The target was an Rrf2 family transcriptional regulator from Paenibacillus. The site was a largely helical surface with adjoining loops, where hydrophobic residues lay among glutamines and aspartates, and the binder was an antibody Fv.

Target sequence: MTTRAKLIGPARFSVAVHALAGLASNGGTLSSAMLAAQVHSHPTFLRRILATLASHKIVDTREGRDGGYTLRMPADQLTLSAIYLAIRIEQPIHELSNADGIQDSQKANQRLSNIMKGAEQQVIDYLQQFTLADIIEDSDDY

Starting design: VH: QVQLQESGPGLVAPSQSLSITCTVSGFSLTDYNDNWVRQPPGKGLEWLGMITPLSSKSYNSALKSRLSISKDNSKSQVFLKMNSLHTDDTARYYCARLPGFSQSYWGQGTTLTVSS VL: DIVLTQSPASLSASVGETVTITCRASGNIDNFLAWYQQKQGKSPQLLVYYADNLADGVPSRFSGSGSGTQYSLKINSLQPDDFGSYYCQHYGYARYTFGGGTKLEIK

In silico complex, binder last:
Amino acid sequence: MTTRAKLIGPARFSVAVHALAGLASNGGTLSSAMLAAQVHSHPTFLRRILATLASHKIVDTREGRDGGYTLRMPADQLTLSAIYLAIRIEQPIHELSNADGIQDSQKANQRLSNIMKGAEQQVIDYLQQFTLADIIEDSDDY
Amino acid sequence: QVQLQESGPGLVAPSQSLSITCTVSGFSLTDYNDNWVRQPPGKGLEWLGMITPLSSKSYNSALKSRLSISKDNSKSQVFLKMNSLHTDDTARYYCARLPGFSQSYWGQGTTLTVSS
Amino acid sequence: DIVLTQSPASLSASVGETVTITCRASGNIDNFLAWYQQKQGKSPQLLVYYADNLADGVPSRFSGSGSGTQYSLKINSLQPDDFGSYYCQHYGYARYTFGGGTKLEIK
Repeated sequence: MTTRAKLIGPARFSVAVHALAGLASNGGTLSSAMLAAQVHSHPTFLRRILATLASHKIVDTREGRDGGYTLRMPADQLTLSAIYLAIRIEQPIHELSNADGIQDSQKANQRLSNIMKGAEQQVIDYLQQFTLADIIEDSDDY
Repeated sequence: QVQLQESGPGLVAPSQSLSITCTVSGFSLTDYNDNWVRQPPGKGLEWLGMITPLSSKSYNSALKSRLSISKDNSKSQVFLKMNSLHTDDTARYYCARLPGFSQSYWGQGTTLTVSS
Repeated sequence: DIVLTQSPASLSASVGETVTITCRASGNIDNFLAWYQQKQGKSPQLLVYYADNLADGVPSRFSGSGSGTQYSLKINSLQPDDFGSYYCQHYGYARYTFGGGTKLEIK
């Protein structure tokens, strides 16, 4: 269990960004073990995140003894919002049955879902302004 | 009230360099990215590049070797430089806050003519 | 780079008609698709962002839809002020691109 996510955001997002920053800084192939050491994450958790990023075509995988992961796009193309969307866990909407007594909570669930979609849209909009290059490059603040 | 205003040279000879300044007001360049877009006469929009609030840059891949974007946050200015101009670079050049938000903001644009 | 193929390139319609303009992406852009209107001699104006969110102040007769690689802008009950050029734009990766444009003309 990592506690660094509490300071930077959700654990999946923080681990994903740091792993991708490691790949970008290296410029080549890194194994999951090397990435896990860099981000101080359990290798099983990291491999699941990397698999998710691969399924969204953000990283490529290479099999074998010298295998590992590489970035599919330059760091200056990869927006933080694209990373966020790739690794977020979409909660299944709990659909109410035809049973009585839960139809009123269906309206409340729908209103909350709409509110949360609006809040998430603001997160997406804000993160869209930044790229992975911002995480690995020096700013004009020396 | 958010405003962006471009200023540039108007007319430039081929092979020389372009410098355009975008002056922004009503927001901080430390909070929002800034984009450059051009439009040749009678043609569509072409994105040139952007600079993030933390000053990383991304460029149109076909033009990357000729483009440089920078900014001065304290002056609220963004700068576009383009080298080795061709007559095909004749266009109206805009700076803009592009979407990810419920609004976009564009300058009026400044016309560049590249002619002998 | 993502290529946006916008169709039709031009369209004639009458006031009161409903029109649809399409934008196809060469790869998945995850709803990072905006629509702009541009009147002759003016800067572009945002209509829709994130595929289906209406920008501030845009009339509800405009709507966006789509996902993945296929997106549409629909304009119900055309008004005289709606004639002009329309562009789609992706912003899912930082190399943003625009569609080729659709010129909407009064019939």

All structures and effects described here came from computation, and none was measured experimentally. Binder residues are marked HC (heavy chain) or LC (light chain), and unmarked residues belong to the target. Numbering is sequential along each chain and follows no antibody scheme.

In the starting model, CDR-H2 met target Phe130, Thr131 and Asp134, while CDR-H1 and CDR-H3 converged on Gln129. The CDR-L3 backbone hydrogen-bonded to Gln77, Thr79 and Gln128, and LC Phe32 and LC Tyr50 rested against Ile124 and its neighbours. Each mutant was built on, and compared with, the working design, meaning the best one so far.

HC S56T, in CDR-H2, reduced predicted binding. HC Ser56 had hydrogen-bonded to target Thr131 and Asp134, with a backbone bond to Asp134 as well. Threonine still bonded to Asp134 through its side chain but lost the others. Its extra methyl group probably made the hydroxyl harder to position. The starting sequence remained the working design.

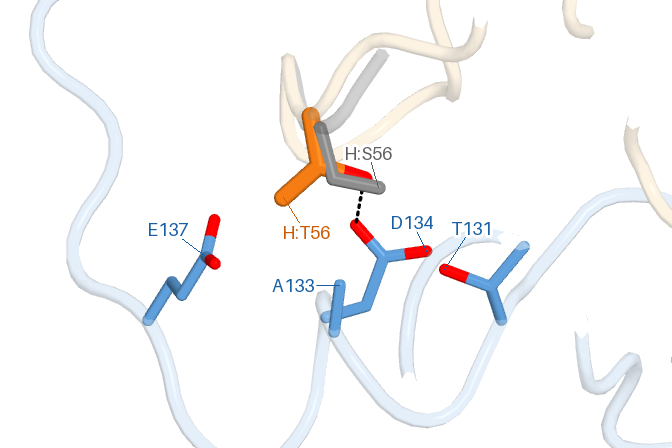
HC S56T near target Thr131, Ala133 and Asp134, with the old side chain in gray, the new one in orange and target residues in blue. Throughout, dashed lines are the polar contacts of just the one model drawn; a bond that most other predictions lack is treated as absent in the text.

HC F101L + LC D30Q + LC A94L was expected to be a weaker binder. In CDR-H3, leucine kept the phenylalanine's contact with Asp125 but no longer reached Gln129. LC Leu94 lay against Gln77 without the backbone-to-backbone hydrogen bond that alanine had made, and LC position 30 stayed peripheral. Either loss could have mattered, and the mutant was dropped.

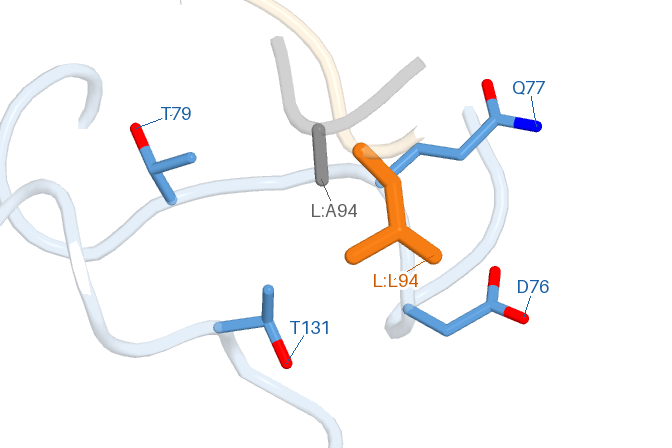
LC A94L beside target Asp76, Gln77 and Thr79.

With HC S56N + LC Y50W + LC Y96S, predicted binding was reduced. The tryptophan in CDR-L2 added contact with Leu85, but HC Asn56 gave up the same hydrogen bonds as threonine had. Target Gln128 also lost its packing against LC Phe32 and its faint contact with LC position 96. Whatever the larger ring offered, it apparently did not make up for these losses.

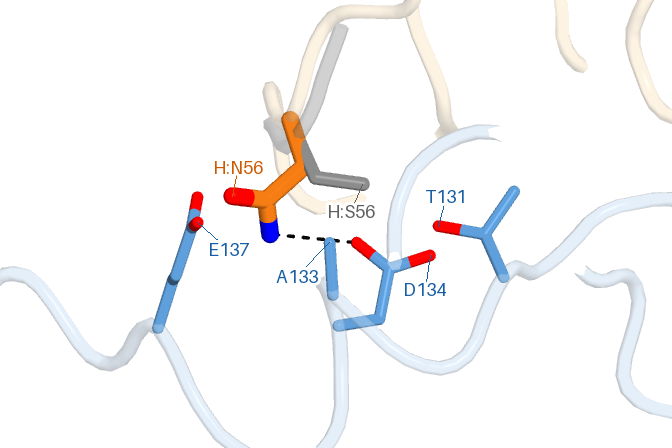
HC S56N with target Thr131, Ala133 and Asp134.

LC A94P greatly reduced predicted binding. The alanine had paired its backbone with that of Gln77, and the mutant could not be placed reliably on the target. Proline has no amide hydrogen to donate and restricts the backbone, so it may have disrupted that pairing or the shape of CDR-L3.

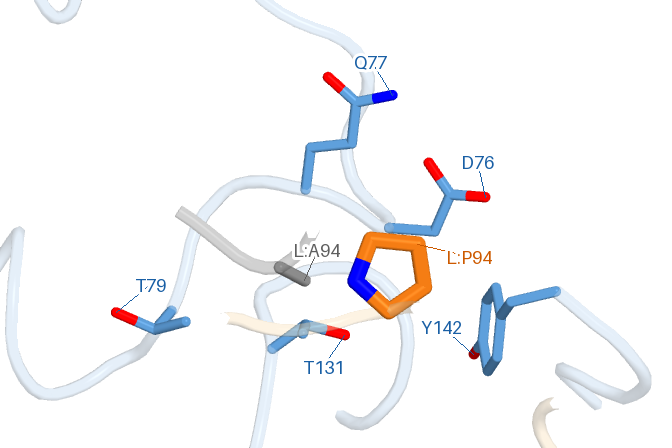
LC A94P and target Asp76, Gln77 and Thr79.

HC L54Q + HC S55Y + LC Y96N was expected to be a much weaker binder. HC Leu54 had packed against Phe130 and Asp134, whereas the other two residues only grazed the target. No dependable model of the complex emerged. Putting a polar amide beside the Phe130 ring was a plausible cost, though it could not be separated from the other mutations.

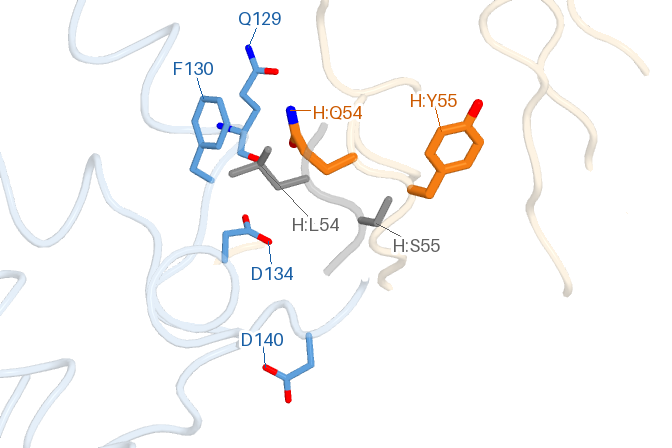
HC L54Q + HC S55Y near target Gln129, Phe130 and Asp134.

HC Y32F left predicted binding essentially unchanged. With or without its hydroxyl, this CDR-H1 ring only brushed Gln129, which suggested that the hydroxyl did little at the interface. The working design kept its tyrosine.

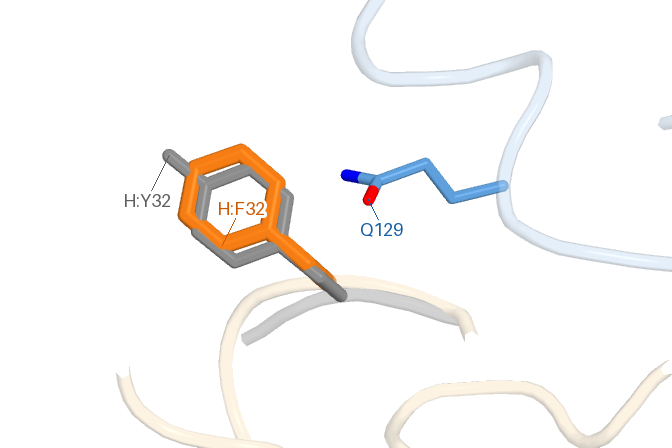
HC Y32F next to target Gln129.

Predicted binding fell with HC Y32I + LC N53R + LC R95S. LC Arg53 turned a marginal contact with Gln121 into packing and a hydrogen bond, HC Lys64 gained a salt bridge to Asp76, and HC Ile32 stayed at the edge. However, Gln77 lost its packing against both LC Arg95 and LC Ala94. That loss may have outweighed the new polar contacts, which often yield little at an exposed surface because water competes for them.

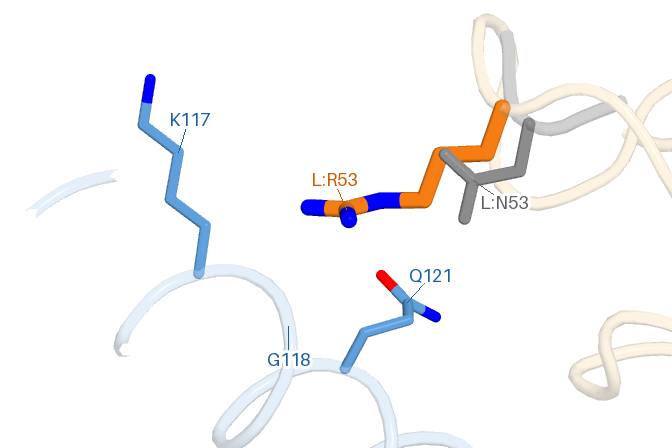
LC N53R with target Lys117, Gly118 and Gln121.

HC F101T + LC A94N + LC R95S sharply reduced predicted binding. LC Asn94 preserved the backbone bond to Gln77, but neither it nor LC Ser95 packed against that residue, and HC Thr101 fell short of Gln129. LC Phe32 and LC Tyr50 also lost contacts along the helix carrying Gln121, Ile124 and Gln128, although new ones formed at Leu78 and Ala82. Keeping the hydrogen bond was evidently not enough when so much nearby packing changed.

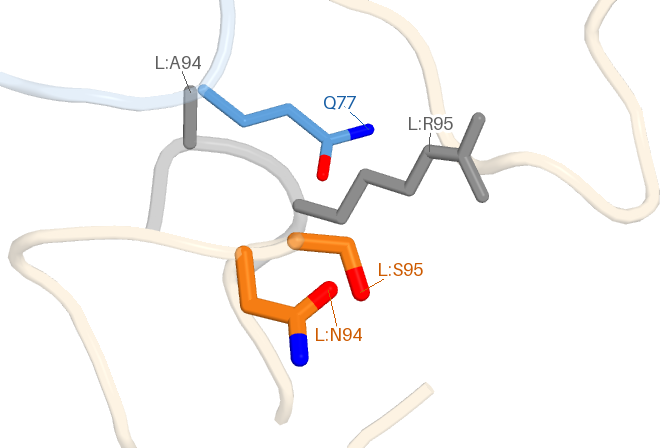
LC A94N + LC R95S at target Gln77, with the old binder laid onto the new pose.

A weaker binder was predicted for HC D31E + HC S58T + LC Y91R. All three positions kept their hydrogen bonds, to Gln129, Asp76 and Gln128 respectively, but arginine did not reproduce the tyrosine's packing against Gln128. HC Phe101 gained a backbone bond to Asp125, while it, LC Phe32 and LC Tyr50 each lost some packing. Poorer aromatic contact seemed the likeliest explanation.

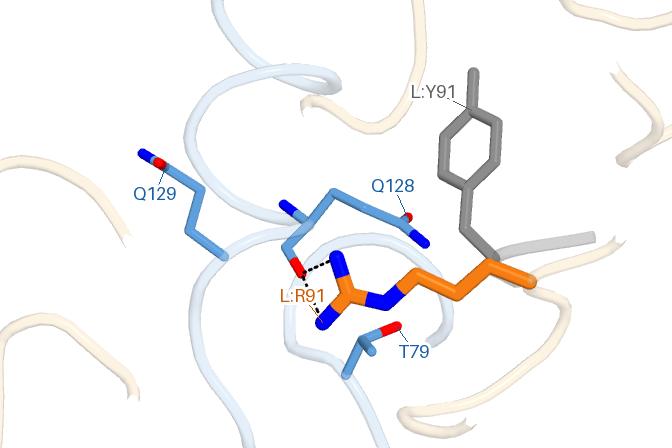
LC Y91R among target Thr79, Gln128 and Gln129.

For HC P53H + HC S58H + LC Y91K, predicted binding was greatly reduced. The mutations removed a proline resting on Gln129 and Phe130, a serine bonded to the Asp76 backbone, and the ring lying against Gln128. The resulting complex was too uncertain to show which loss mattered most.

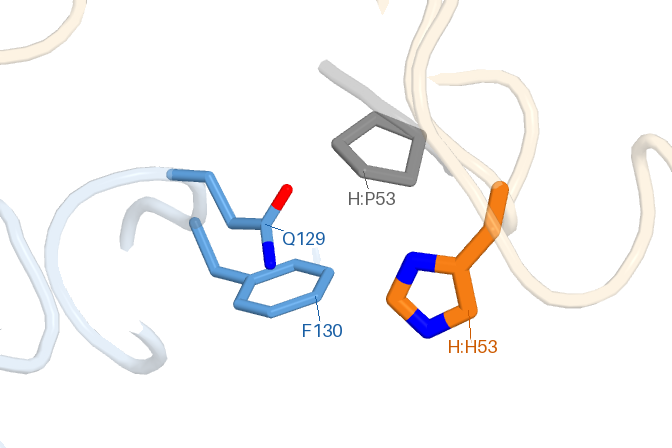
HC P53H beside target Gln129 and Phe130.

LC A94L on its own was expected to be a far weaker binder. The Fv shifted on the target, with the leucine leaving Gln77 for Gln129 and Thr131. New backbone bonds formed to Tyr126 and Gln128, but HC Thr52 let go of Asp134 and HC Pro53 of Gln129. This suggested that a bulky residue was hard to fit at LC position 94. The same leucine had stayed on Gln77 in the earlier triple mutant, with a milder penalty, so its effect depended on context.

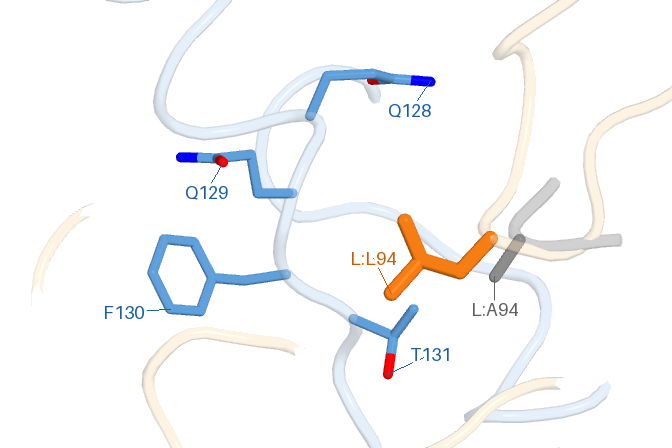
LC A94L near target Gln129, Phe130 and Thr131, with the old binder superimposed on the new pose.

HC S55T + HC S56M + LC Y49S brought a large drop in predicted binding, and no trustworthy arrangement of the complex was found. HC Ser55 and the framework residue LC Tyr49 had made only glancing contacts. Methionine could not supply the hydroxyl that HC Ser56 offered Thr131 and Asp134, making it a reasonable suspect, in line with the other replacements there.

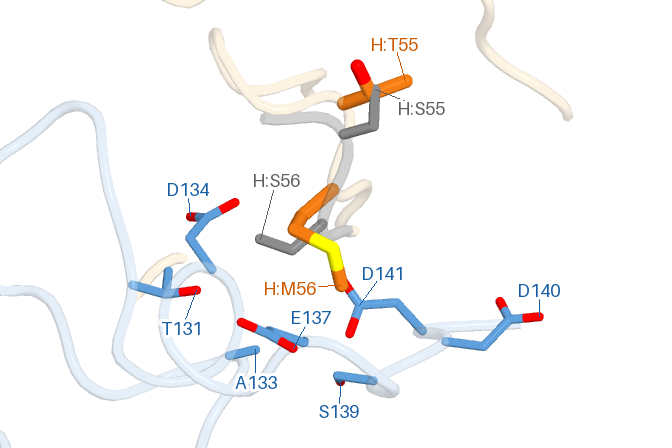
HC S55T + HC S56M with target Thr131, Ala133, Asp134 and Glu137.

HC K57R + LC F32H + LC R95N reduced predicted binding. In CDR-L1, LC Phe32 had spanned Ser81, Leu85, Ile124 and Gln128, while the smaller, more polar histidine held only Leu85. LC Asn95 lost Gln77, and HC Arg57 hardly engaged the target. The salt bridge from HC Lys64 to Asp76 appeared again but seemingly did not compensate. The working design was still the starting sequence.

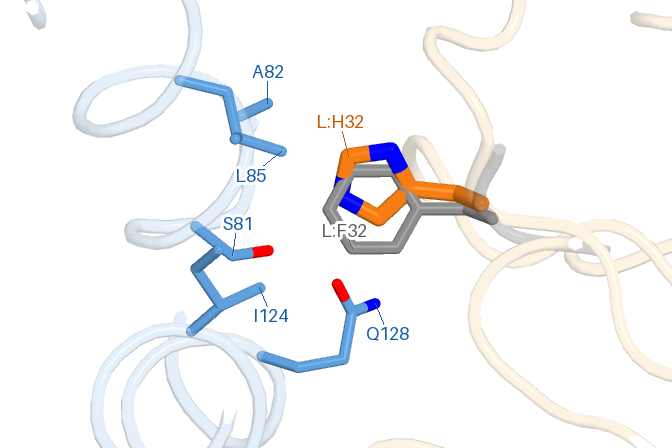
LC F32H facing target Ser81, Leu85, Ile124 and Gln128.

LC G92L improved predicted binding. The glycine in CDR-L3 had offered only a backbone hydrogen bond to Thr79. Leucine kept that bond and added packing against Ala82, while LC Asp30 settled against Leu85. The small side chain of Ala82 probably left room for a hydrophobic partner, so contact could be added without disturbing the loop. This mutant became the working design.

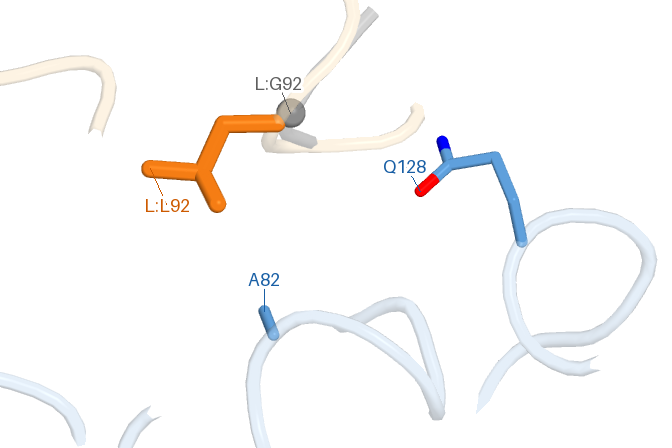
LC G92L with target Ala82 and Gln128.

On that background, HC N33A + HC P99H + LC D30Q was expected to be a stronger binder. HC Ala33 kept the backbone bond to Gln129 and restored packing there, which the asparagine had made at the start but not in the working design. HC Phe101 traded its Gln129 contact for packing against Tyr126 and a backbone bond to Asp125. HC His99, like the proline before it, only skimmed Gln128, and LC Gln30 loosened the contact with Leu85. The gain may have come from the heavy-chain loops sitting better on the helix, but no single mutation could be credited. All three were kept.

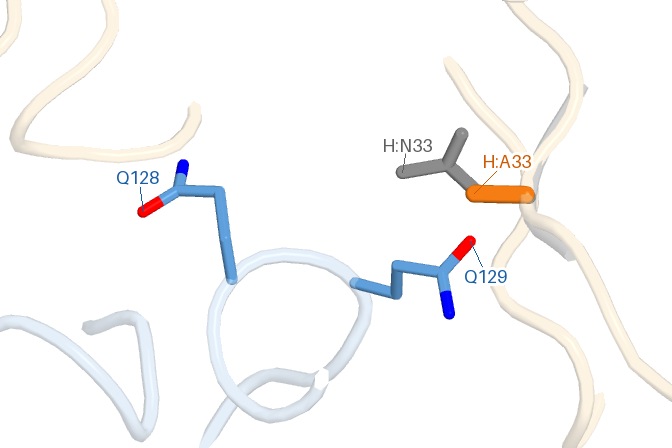
HC N33A beside target Gln128 and Gln129.

The best design overall thus carried HC N33A + HC P99H + LC D30Q + LC G92L. It was expected to be a much stronger binder than the starting Fv, and its interface was modelled with confidence.

Final design: VH: QVQLQESGPGLVAPSQSLSITCTVSGFSLTDYADNWVRQPPGKGLEWLGMITPLSSKSYNSALKSRLSISKDNSKSQVFLKMNSLHTDDTARYYCARLHGFSQSYWGQGTTLTVSS VL: DIVLTQSPASLSASVGETVTITCRASGNIQNFLAWYQQKQGKSPQLLVYYADNLADGVPSRFSGSGSGTQYSLKINSLQPDDFGSYYCQHYLYARYTFGGGTKLEIK

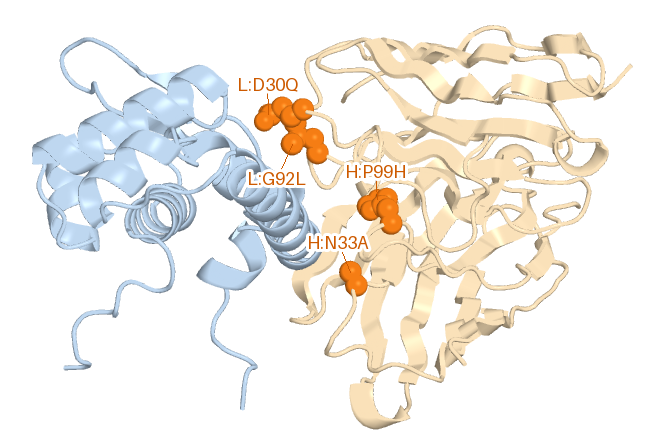
The whole final complex, with the target in pale blue, the binder in pale orange and the side chains that differ from the start as orange spheres.

Taken together, the predictions favored a binder that met this target's Gln77, Thr79, Gln128 and Gln129 with backbone hydrogen bonds and surrounded those bonds with packing. In CDR-L3, that meant a hydrophobic leucine at LC position 92 against Ala82 and a small alanine at LC position 94 against Gln77. In CDR-H2, it meant a serine at HC position 56 bridging Thr131 and Asp134. Single mutations supported these three choices. The combined mutants argued, less directly, for keeping the rings of LC Phe32, LC Tyr91 and HC Phe101 on the helices, HC Pro53 and HC Leu54 on Phe130, and the long LC Arg95 side chain along Gln77. The changes to avoid, as modelled, were proline or bulk at LC position 94, larger residues at HC position 56, and giving up existing packing for new polar contacts at the rim.